The target is a YopX family protein from Bacillus: MREIKFRAWDENSQEMIYEVGITPEGIPYSIPENAEGCDQFNYFLTCHKMQYTGLKDKNGRDIYEGDILEKTSELYTNFGKTPTGKFHTSYIKVIWIDDGWGYEVIENNGRGCVIGHKWKGIDVATKYSVVCGNIYEEPELLKSE

The starting binder is an antibody Fv, numbered sequentially along each chain: VH: QVQLQESGPGLVKPSETLSLTCTVSGFSETLSKNHWVRQAPGKGLEWLGVIYTIGIISYNTPFTSRLTISVDTSKNQFSLKLSSVTAADTAVYYCARTDTSGDYHWGQGTLVTVSS VL: EIVLTQSPDFQSVTPKEKVTITCRASQSVRKYLHWYQQKPDQSPKLLIKHVSTLVSGIPSRFSGSGSGTDFTLTINSLEAEDAATYYCQQDFTEKSTFGQGTKLEIK

Structure prediction before any mutation:
Amino acid sequence: MREIKFRAWDENSQEMIYEVGITPEGIPYSIPENAEGCDQFNYFLTCHKMQYTGLKDKNGRDIYEGDILEKTSELYTNFGKTPTGKFHTSYIKVIWIDDGWGYEVIENNGRGCVIGHKWKGIDVATKYSVVCGNIYEEPELLKSE
Amino acid sequence: QVQLQESGPGLVKPSETLSLTCTVSGFSETLSKNHWVRQAPGKGLEWLGVIYTIGIISYNTPFTSRLTISVDTSKNQFSLKLSSVTAADTAVYYCARTDTSGDYHWGQGTLVTVSS
Amino acid sequence: EIVLTQSPDFQSVTPKEKVTITCRASQSVRKYLHWYQQKPDQSPKLLIKHVSTLVSGIPSRFSGSGSGTDFTLTINSLEAEDAATYYCQQDFTEKSTFGQGTKLEIK
């Protein structure tokens, strides 16, 4: 069974809360660290929920919905057989597309991927990627210059 | 524009039940946290408990056996009942509501004196 | 229970001077720390939410800083109307707690 877990962004406090519970009504809640007594939950009325994708980046870091990944791959010639020593770098935002995880290209170094396009599937992309932020804690990474 | 007003008897006899109602106006959000806080004369603020509009309740530990908080969303009211009161329960009682911006809106407070 | 300890309990201050009030939490409350002003016979008035966010309508001479367990309320140029009792509050846990209060008086 794949691991099911969530994080929540609290816009009011500017805090990301990991491993939140979800009520039947869909309200995120957390158990405070070092809490005395097990029934002192803090319920988040206006938080943005983000689901764990079940996938990890190339360094083993969990990838969540709304994460921004730096994807780097070497450019090849001769039908993929000859490495050039040059690298394609793009920044991708993890999103849900229809029935699965995918990504939107938000920045690149001028090659390959079309900025703003959305692609289904992230399992291959994650093998070449490192989590470098998310849409709430690092909104500046979404800039278009 | 949000206004909270406490109402209820200002004098309660020992061993009886203290009962207060908070009426909220100017509030249109469907979700909120509704708090009761008290302040004994010359003392600091003491949080008593909270009820969410979705019905979740939490009480401060010393009051779990004596305190009941309820909400009536149709009247935009929430209430406090504190049973078996003593002179130590003499305080100004405040109601407060947390909005979706994280602001606390406070009532003006009502003094409840416990005396024979 | 998270205990909040304020310092000082009482301070007599000259107008126009800078005032610093501290709040220490017995365990981390992250950024869930708020500051209130209370004048005699009035309800508490929220000044600062989430450590440093100034509430609308509050004068800019009030500021807050800190994180985790150590927090500070600063009044950069004290006005006569700032004579009051100040409280910190945490609501990181469902059971919210308040500091014991700091009373400011004007010399």

The site is mostly loops. Target Asn42, Tyr43 and Leu45 meet the heavy chain, while the light chain covers target Asp10, Asn12, Ser13, Glu15 and Pro32 and also reaches Asn42. Nothing here is measured: structures and outcomes alike are computed predictions.

Q: In which direction do heavy-chain L31D and light-chain E94T shift affinity?

A: Neither; predicted affinity is about unchanged, so the start remains the running best. Light-chain Glu94 rests against target Phe41, whereas threonine touches target Tyr43 and hydrogen-bonds to the Asp39 backbone. Heavy-chain Lys33 and Tyr52 lose contacts with target Tyr43, perhaps cancelling any gain. Heavy-chain position 31 stays peripheral.

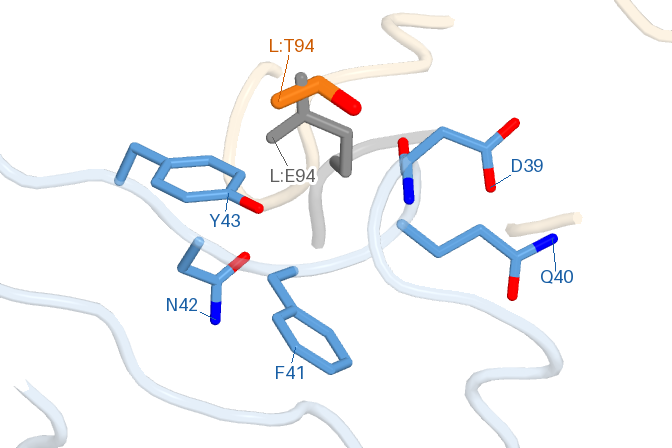
Light-chain E94T near target Asp39, Phe41 and Tyr43, with the old side chain gray, the new one orange and target residues blue. Dashes in these pictures mark polar contacts in a single prediction; the text counts only contacts that most of the models share.

Q: Do heavy-chain S32T and light-chain Y32F disrupt association?

A: Yes, modelled association weakens, and both swaps are dropped. Light-chain Tyr32 hydrogen-bonds to target Asp10 and Ser13, and phenylalanine lacks its hydroxyl. That is a plausible cause, since heavy-chain Ser32 only grazes target Leu45, but the variant cannot be placed reliably.

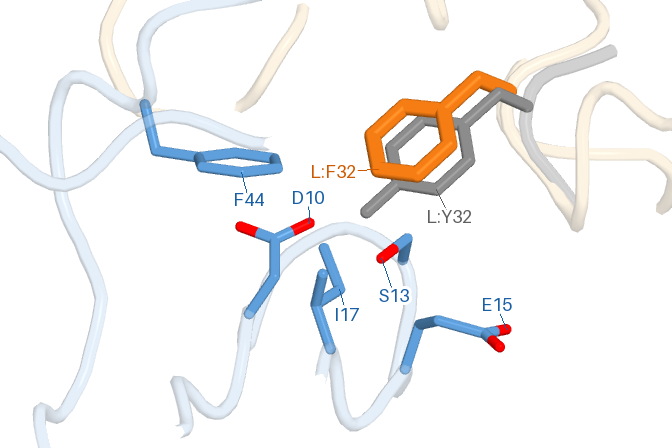
Light-chain Y32F near target Asp10, Ser13 and Phe44.

Q: Is heavy-chain Y52G with light-chain H50Q a gain-of-binding variant?

A: No, it is predicted to lose binding and is set aside. Glycine removes the heavy-chain ring lying against target Tyr43 and Leu45. Glutamine replaces a histidine that contacts target Asn12 and Ser13 and bonds to the Asn12 backbone. Either change could matter; the resulting arrangement is uncertain.

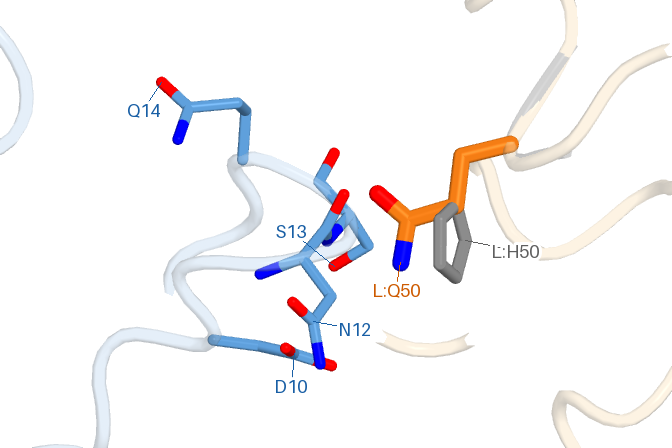
Light-chain H50Q, overlaid on the earlier design's pose, near target Asn12 and Ser13.

Q: How do heavy-chain S32F and light-chain T93I change binding?

A: They boost predicted binding, giving a new running best. Heavy-chain position 32 still skims target Leu45, and light-chain position 93 still sits against target Pro32. Isoleucine may suit that nonpolar ring, but the contacts do not explain the gain.

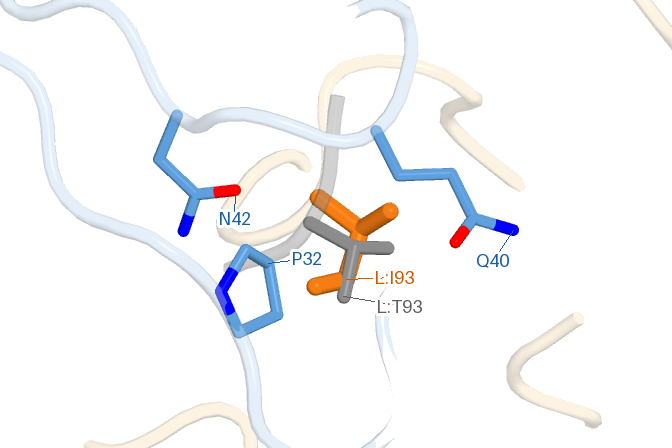
Light-chain T93I near target Pro32.

Q: Would heavy-chain I54F and S58A with light-chain F92W and E94N help or hurt?

A: Help greatly, by prediction, and all four carry forward. Heavy-chain Phe54 keeps target Ile27 and exchanges Glu25 for Tyr43, a natural partner for an aromatic ring. Heavy-chain Ala58 touches target Asp39 without serine's hydrogen bond to its backbone. Light-chain Asn94 now bonds there, leaving target Phe41 and Asn42 for Gln40; shedding a negative charge near an aspartate may help. Light-chain Trp92 adds contact with target Ile17. No swap can be credited alone.

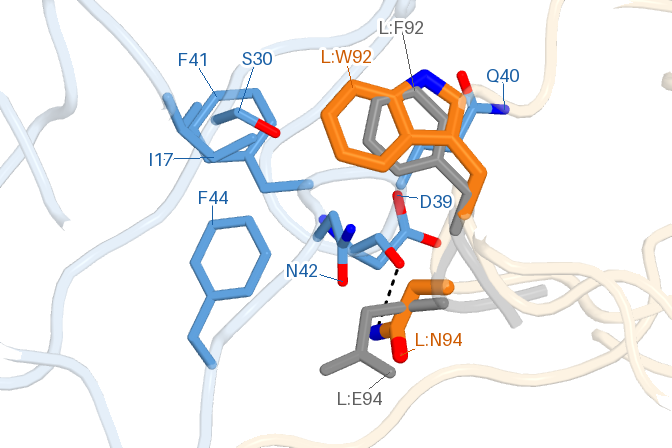
Light-chain E94N and F92W near target Ile17, Asp39, Gln40 and Asn42.

Q: Imagine the running best with light-chain R30K and W92F. How would affinity compare?

A: Expected affinity is far lower, and the variant is discarded. Beforehand, light-chain Arg30 forms a salt bridge with target Glu15, and light-chain Trp92 leans on target Ile17. Smaller side chains might weaken either contact, but no dependable structure shows this.

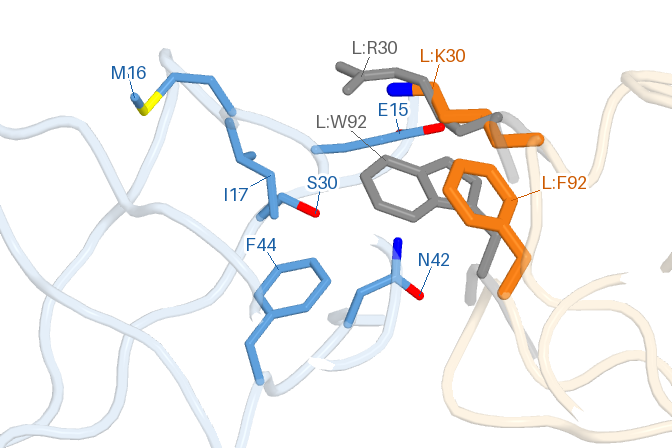
Light-chain W92F and R30K near target Glu15, Ile17 and Asn42.

Q: In which direction do light-chain R30K and K95P shift affinity?

A: Upward; predicted affinity rises, and both join the running best. Light-chain Lys30 moves the salt bridge from target Glu15 to Glu19 while lying along Glu15 and Ile17. Light-chain position 95 has no lasting target contact, though proline may stiffen its loop. Heavy-chain Lys33 and Tyr52 gain hydrogen bonds to target Asn42 as light-chain Trp92 loses one. Since R30K is tolerated here, suspicion for the previous loss falls on W92F, unless the proline compensates.

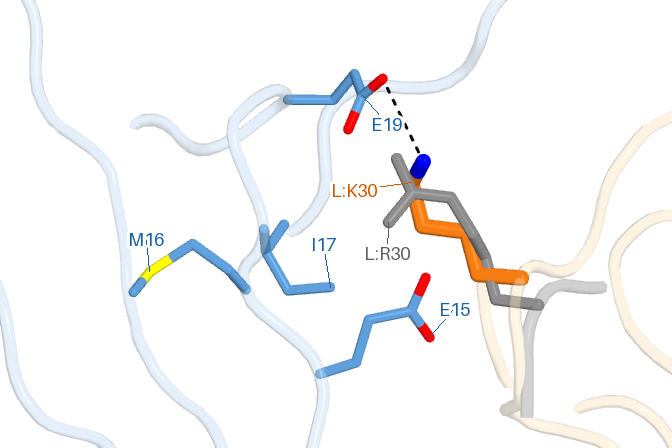
Light-chain R30K near target Glu15, Ile17 and Glu19.

Q: Do heavy-chain F54L and I56E disrupt association?

A: Yes, computed association suffers, and neither is kept. Heavy-chain Leu54 holds target Ile27 but no longer reaches Tyr43. Heavy-chain Glu56 still meets that tyrosine, now with a charged side chain. Both changes plausibly thin the nonpolar cover around its ring.

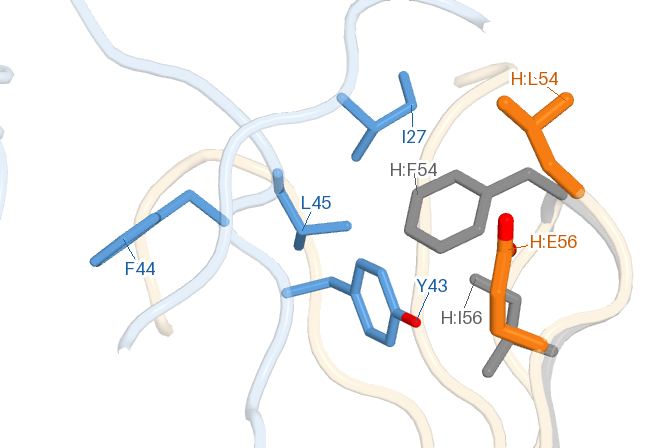
Heavy-chain F54L and I56E near target Ile27 and Tyr43.

Q: Is heavy-chain I56M with light-chain I93N a gain-of-binding variant?

A: No, its predicted effect is neutral, so the running best stands. Methionine preserves the packing against target Tyr43. Asparagine stays against target Pro32 and adds a hydrogen bond to Ser30, which may merely repay the cost of taking a polar group out of water.

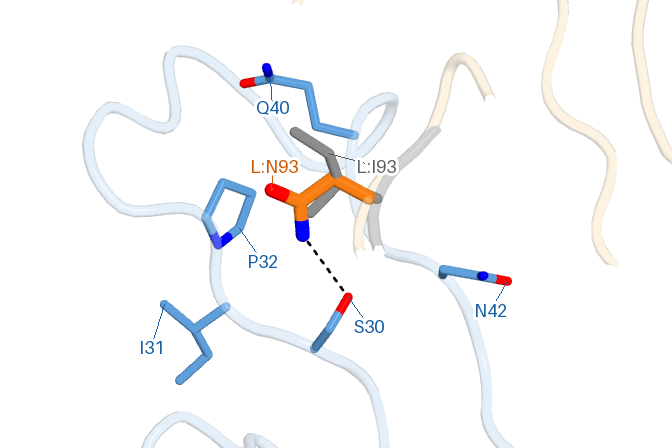
Light-chain I93N near target Ser30 and Pro32.

Q: How do heavy-chain L31N and light-chain N94S change binding?

A: They sharply erode predicted binding and are dropped. In the running best, light-chain Asn94 bonds to the backbones of target Gln40 and Phe41 and touches Asn42. The shorter serine keeps contact with target Gln40 but bonds to the Asp39 backbone instead. Heavy-chain Lys33 and Tyr52 also lose their bonds to target Asn42. Heavy-chain position 31 remains marginal, making N94S the likelier cause.

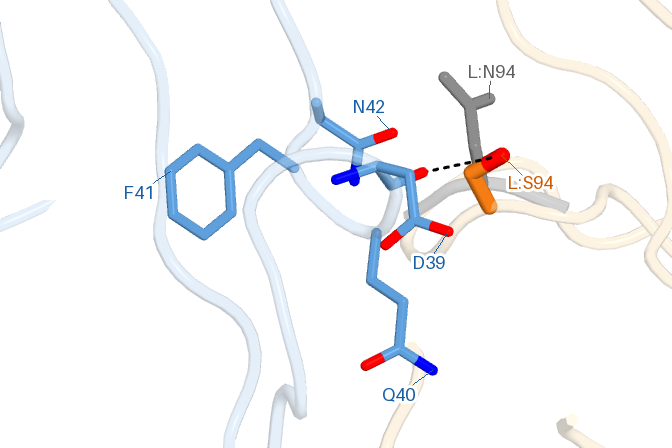
Light-chain N94S near target Asp39, Gln40, Phe41 and Asn42.

Q: Would heavy-chain F32L and T98S with light-chain H50A and D91Y help or hurt?

A: Hurt badly, by prediction, so none is kept. Light-chain Ala50 touches target Ser13 but forfeits histidine's packing and hydrogen bond at Asn12. Light-chain Tyr91 retains the bond from its backbone to target Asn42, and both heavy-chain positions had only brushed target Leu45. The histidine is the clearest local loss, though it is not isolated.

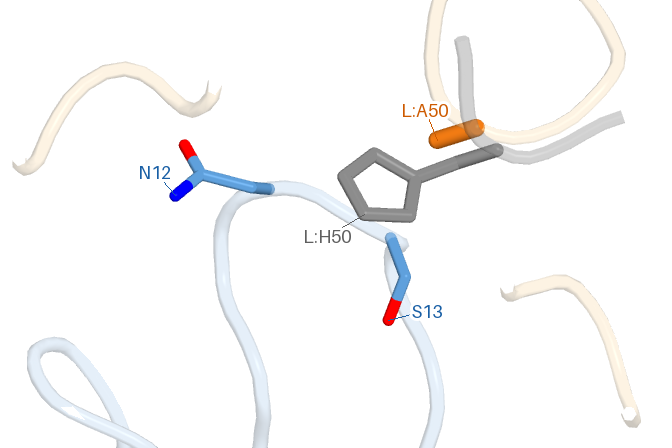
Light-chain H50A near target Asn12 and Ser13.

Q: Imagine the running best with heavy-chain T100Q and light-chain S28Y, D91Y and I93T. How would affinity compare?

A: Modelled affinity is much lower, and the running best stands. Heavy-chain Gln100 keeps target Asn12 and Thr46 but loses Leu45. Light-chain Tyr91 loses its backbone bond to target Asn42 this time, and light-chain Tyr28 finds no stable partner. Light-chain Thr93 gains a bond to the target Gln40 backbone, yet the salt bridge to target Glu19 disappears. The harm appears widely spread.

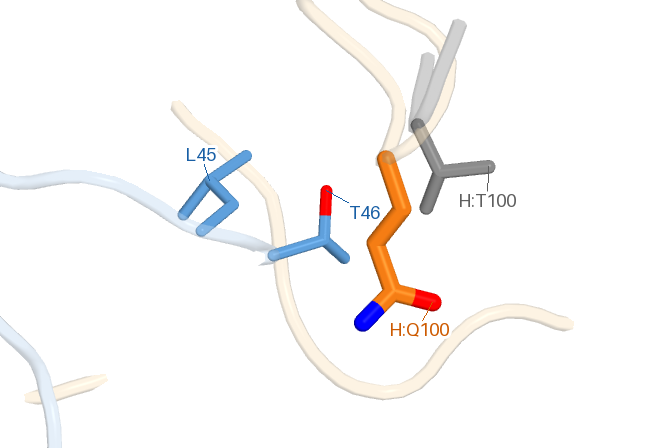
Heavy-chain T100Q near target Leu45 and Thr46.

Q: In which direction do heavy-chain F32L, F54A and D99P with light-chain K30F shift affinity?

A: Downward; predicted affinity drops steeply, and all are discarded. Heavy-chain Ala54 gives up target Ile27 and Tyr43. Light-chain Phe30 cannot form a salt bridge and retains only target Glu15. These losses probably outweigh the other swaps, at positions that scarcely reached target Leu45, although proline could reshape its loop.

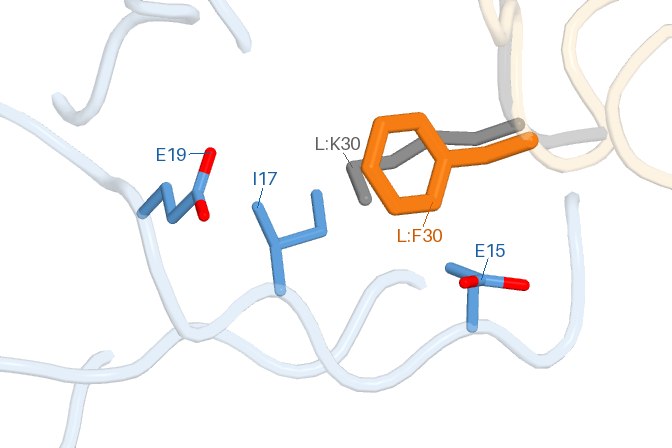
Light-chain K30F near target Glu15, Ile17 and Glu19.

Q: Do heavy-chain L31Y, T98V and S101L with light-chain K30V disrupt association?

A: Yes, predicted association is severely disrupted, and none carries forward. Short, uncharged light-chain Val30 loses target Ile17 and Glu19. The swapped heavy-chain residues remain at the fringe, but heavy-chain Lys33 and Tyr52 lose their bonds to target Asn42. New contacts, including a salt bridge from light-chain Lys31 to target Glu15, apparently cannot compensate.

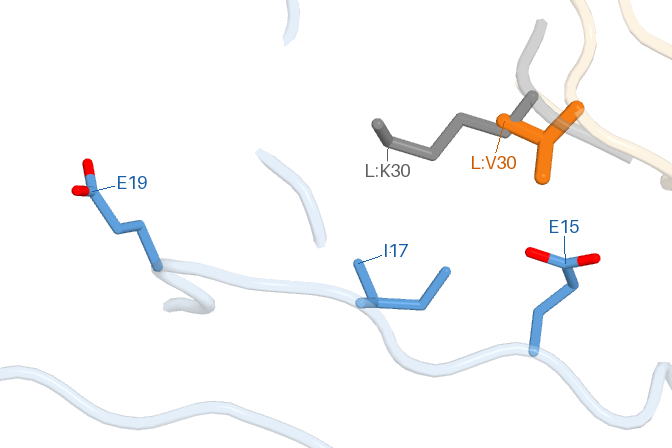
Light-chain K30V near target Glu15, Ile17 and Glu19.

The overall best, predicted to bind far better than the start, carries heavy-chain S32F, I54F and S58A and light-chain R30K, F92W, T93I, E94N and K95P: VH: QVQLQESGPGLVKPSETLSLTCTVSGFSETLFKNHWVRQAPGKGLEWLGVIYTFGIIAYNTPFTSRLTISVDTSKNQFSLKLSSVTAADTAVYYCARTDTSGDYHWGQGTLVTVSS VL: EIVLTQSPDFQSVTPKEKVTITCRASQSVKKYLHWYQQKPDQSPKLLIKHVSTLVSGIPSRFSGSGSGTDFTLTINSLEAEDAATYYCQQDWINPSTFGQGTKLEIK

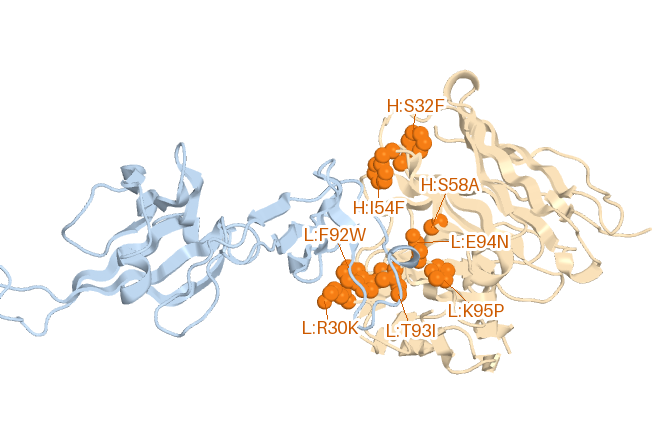
The final complex, with the target pale blue, the binder pale orange and side chains that differ from the start as orange spheres.

The predictions favor nonpolar cover around target Ile27 and Tyr43, from aromatic heavy-chain residues 52 and 54 and isoleucine or methionine at heavy-chain 56. They favor hydrogen bonds to target Gln40 through Tyr43 from heavy-chain Lys33 and Tyr52 and light-chain Asn94. Target Glu15, Ile17 and Glu19 appear to suit a long, positive side chain at light-chain 30, with light-chain Trp92 alongside. Light-chain Tyr32 and His50 supply polar rings for target Asp10, Asn12 and Ser13, while heavy-chain Thr100 fits against target Leu45 and Thr46.

Because the swaps come in groups, each preference is an inference. Taken together, the predictions disfavor shrinking these rings, stripping their polar groups, shortening light-chain Asn94, placing an acid at heavy-chain 56 or removing the charge at light-chain 30.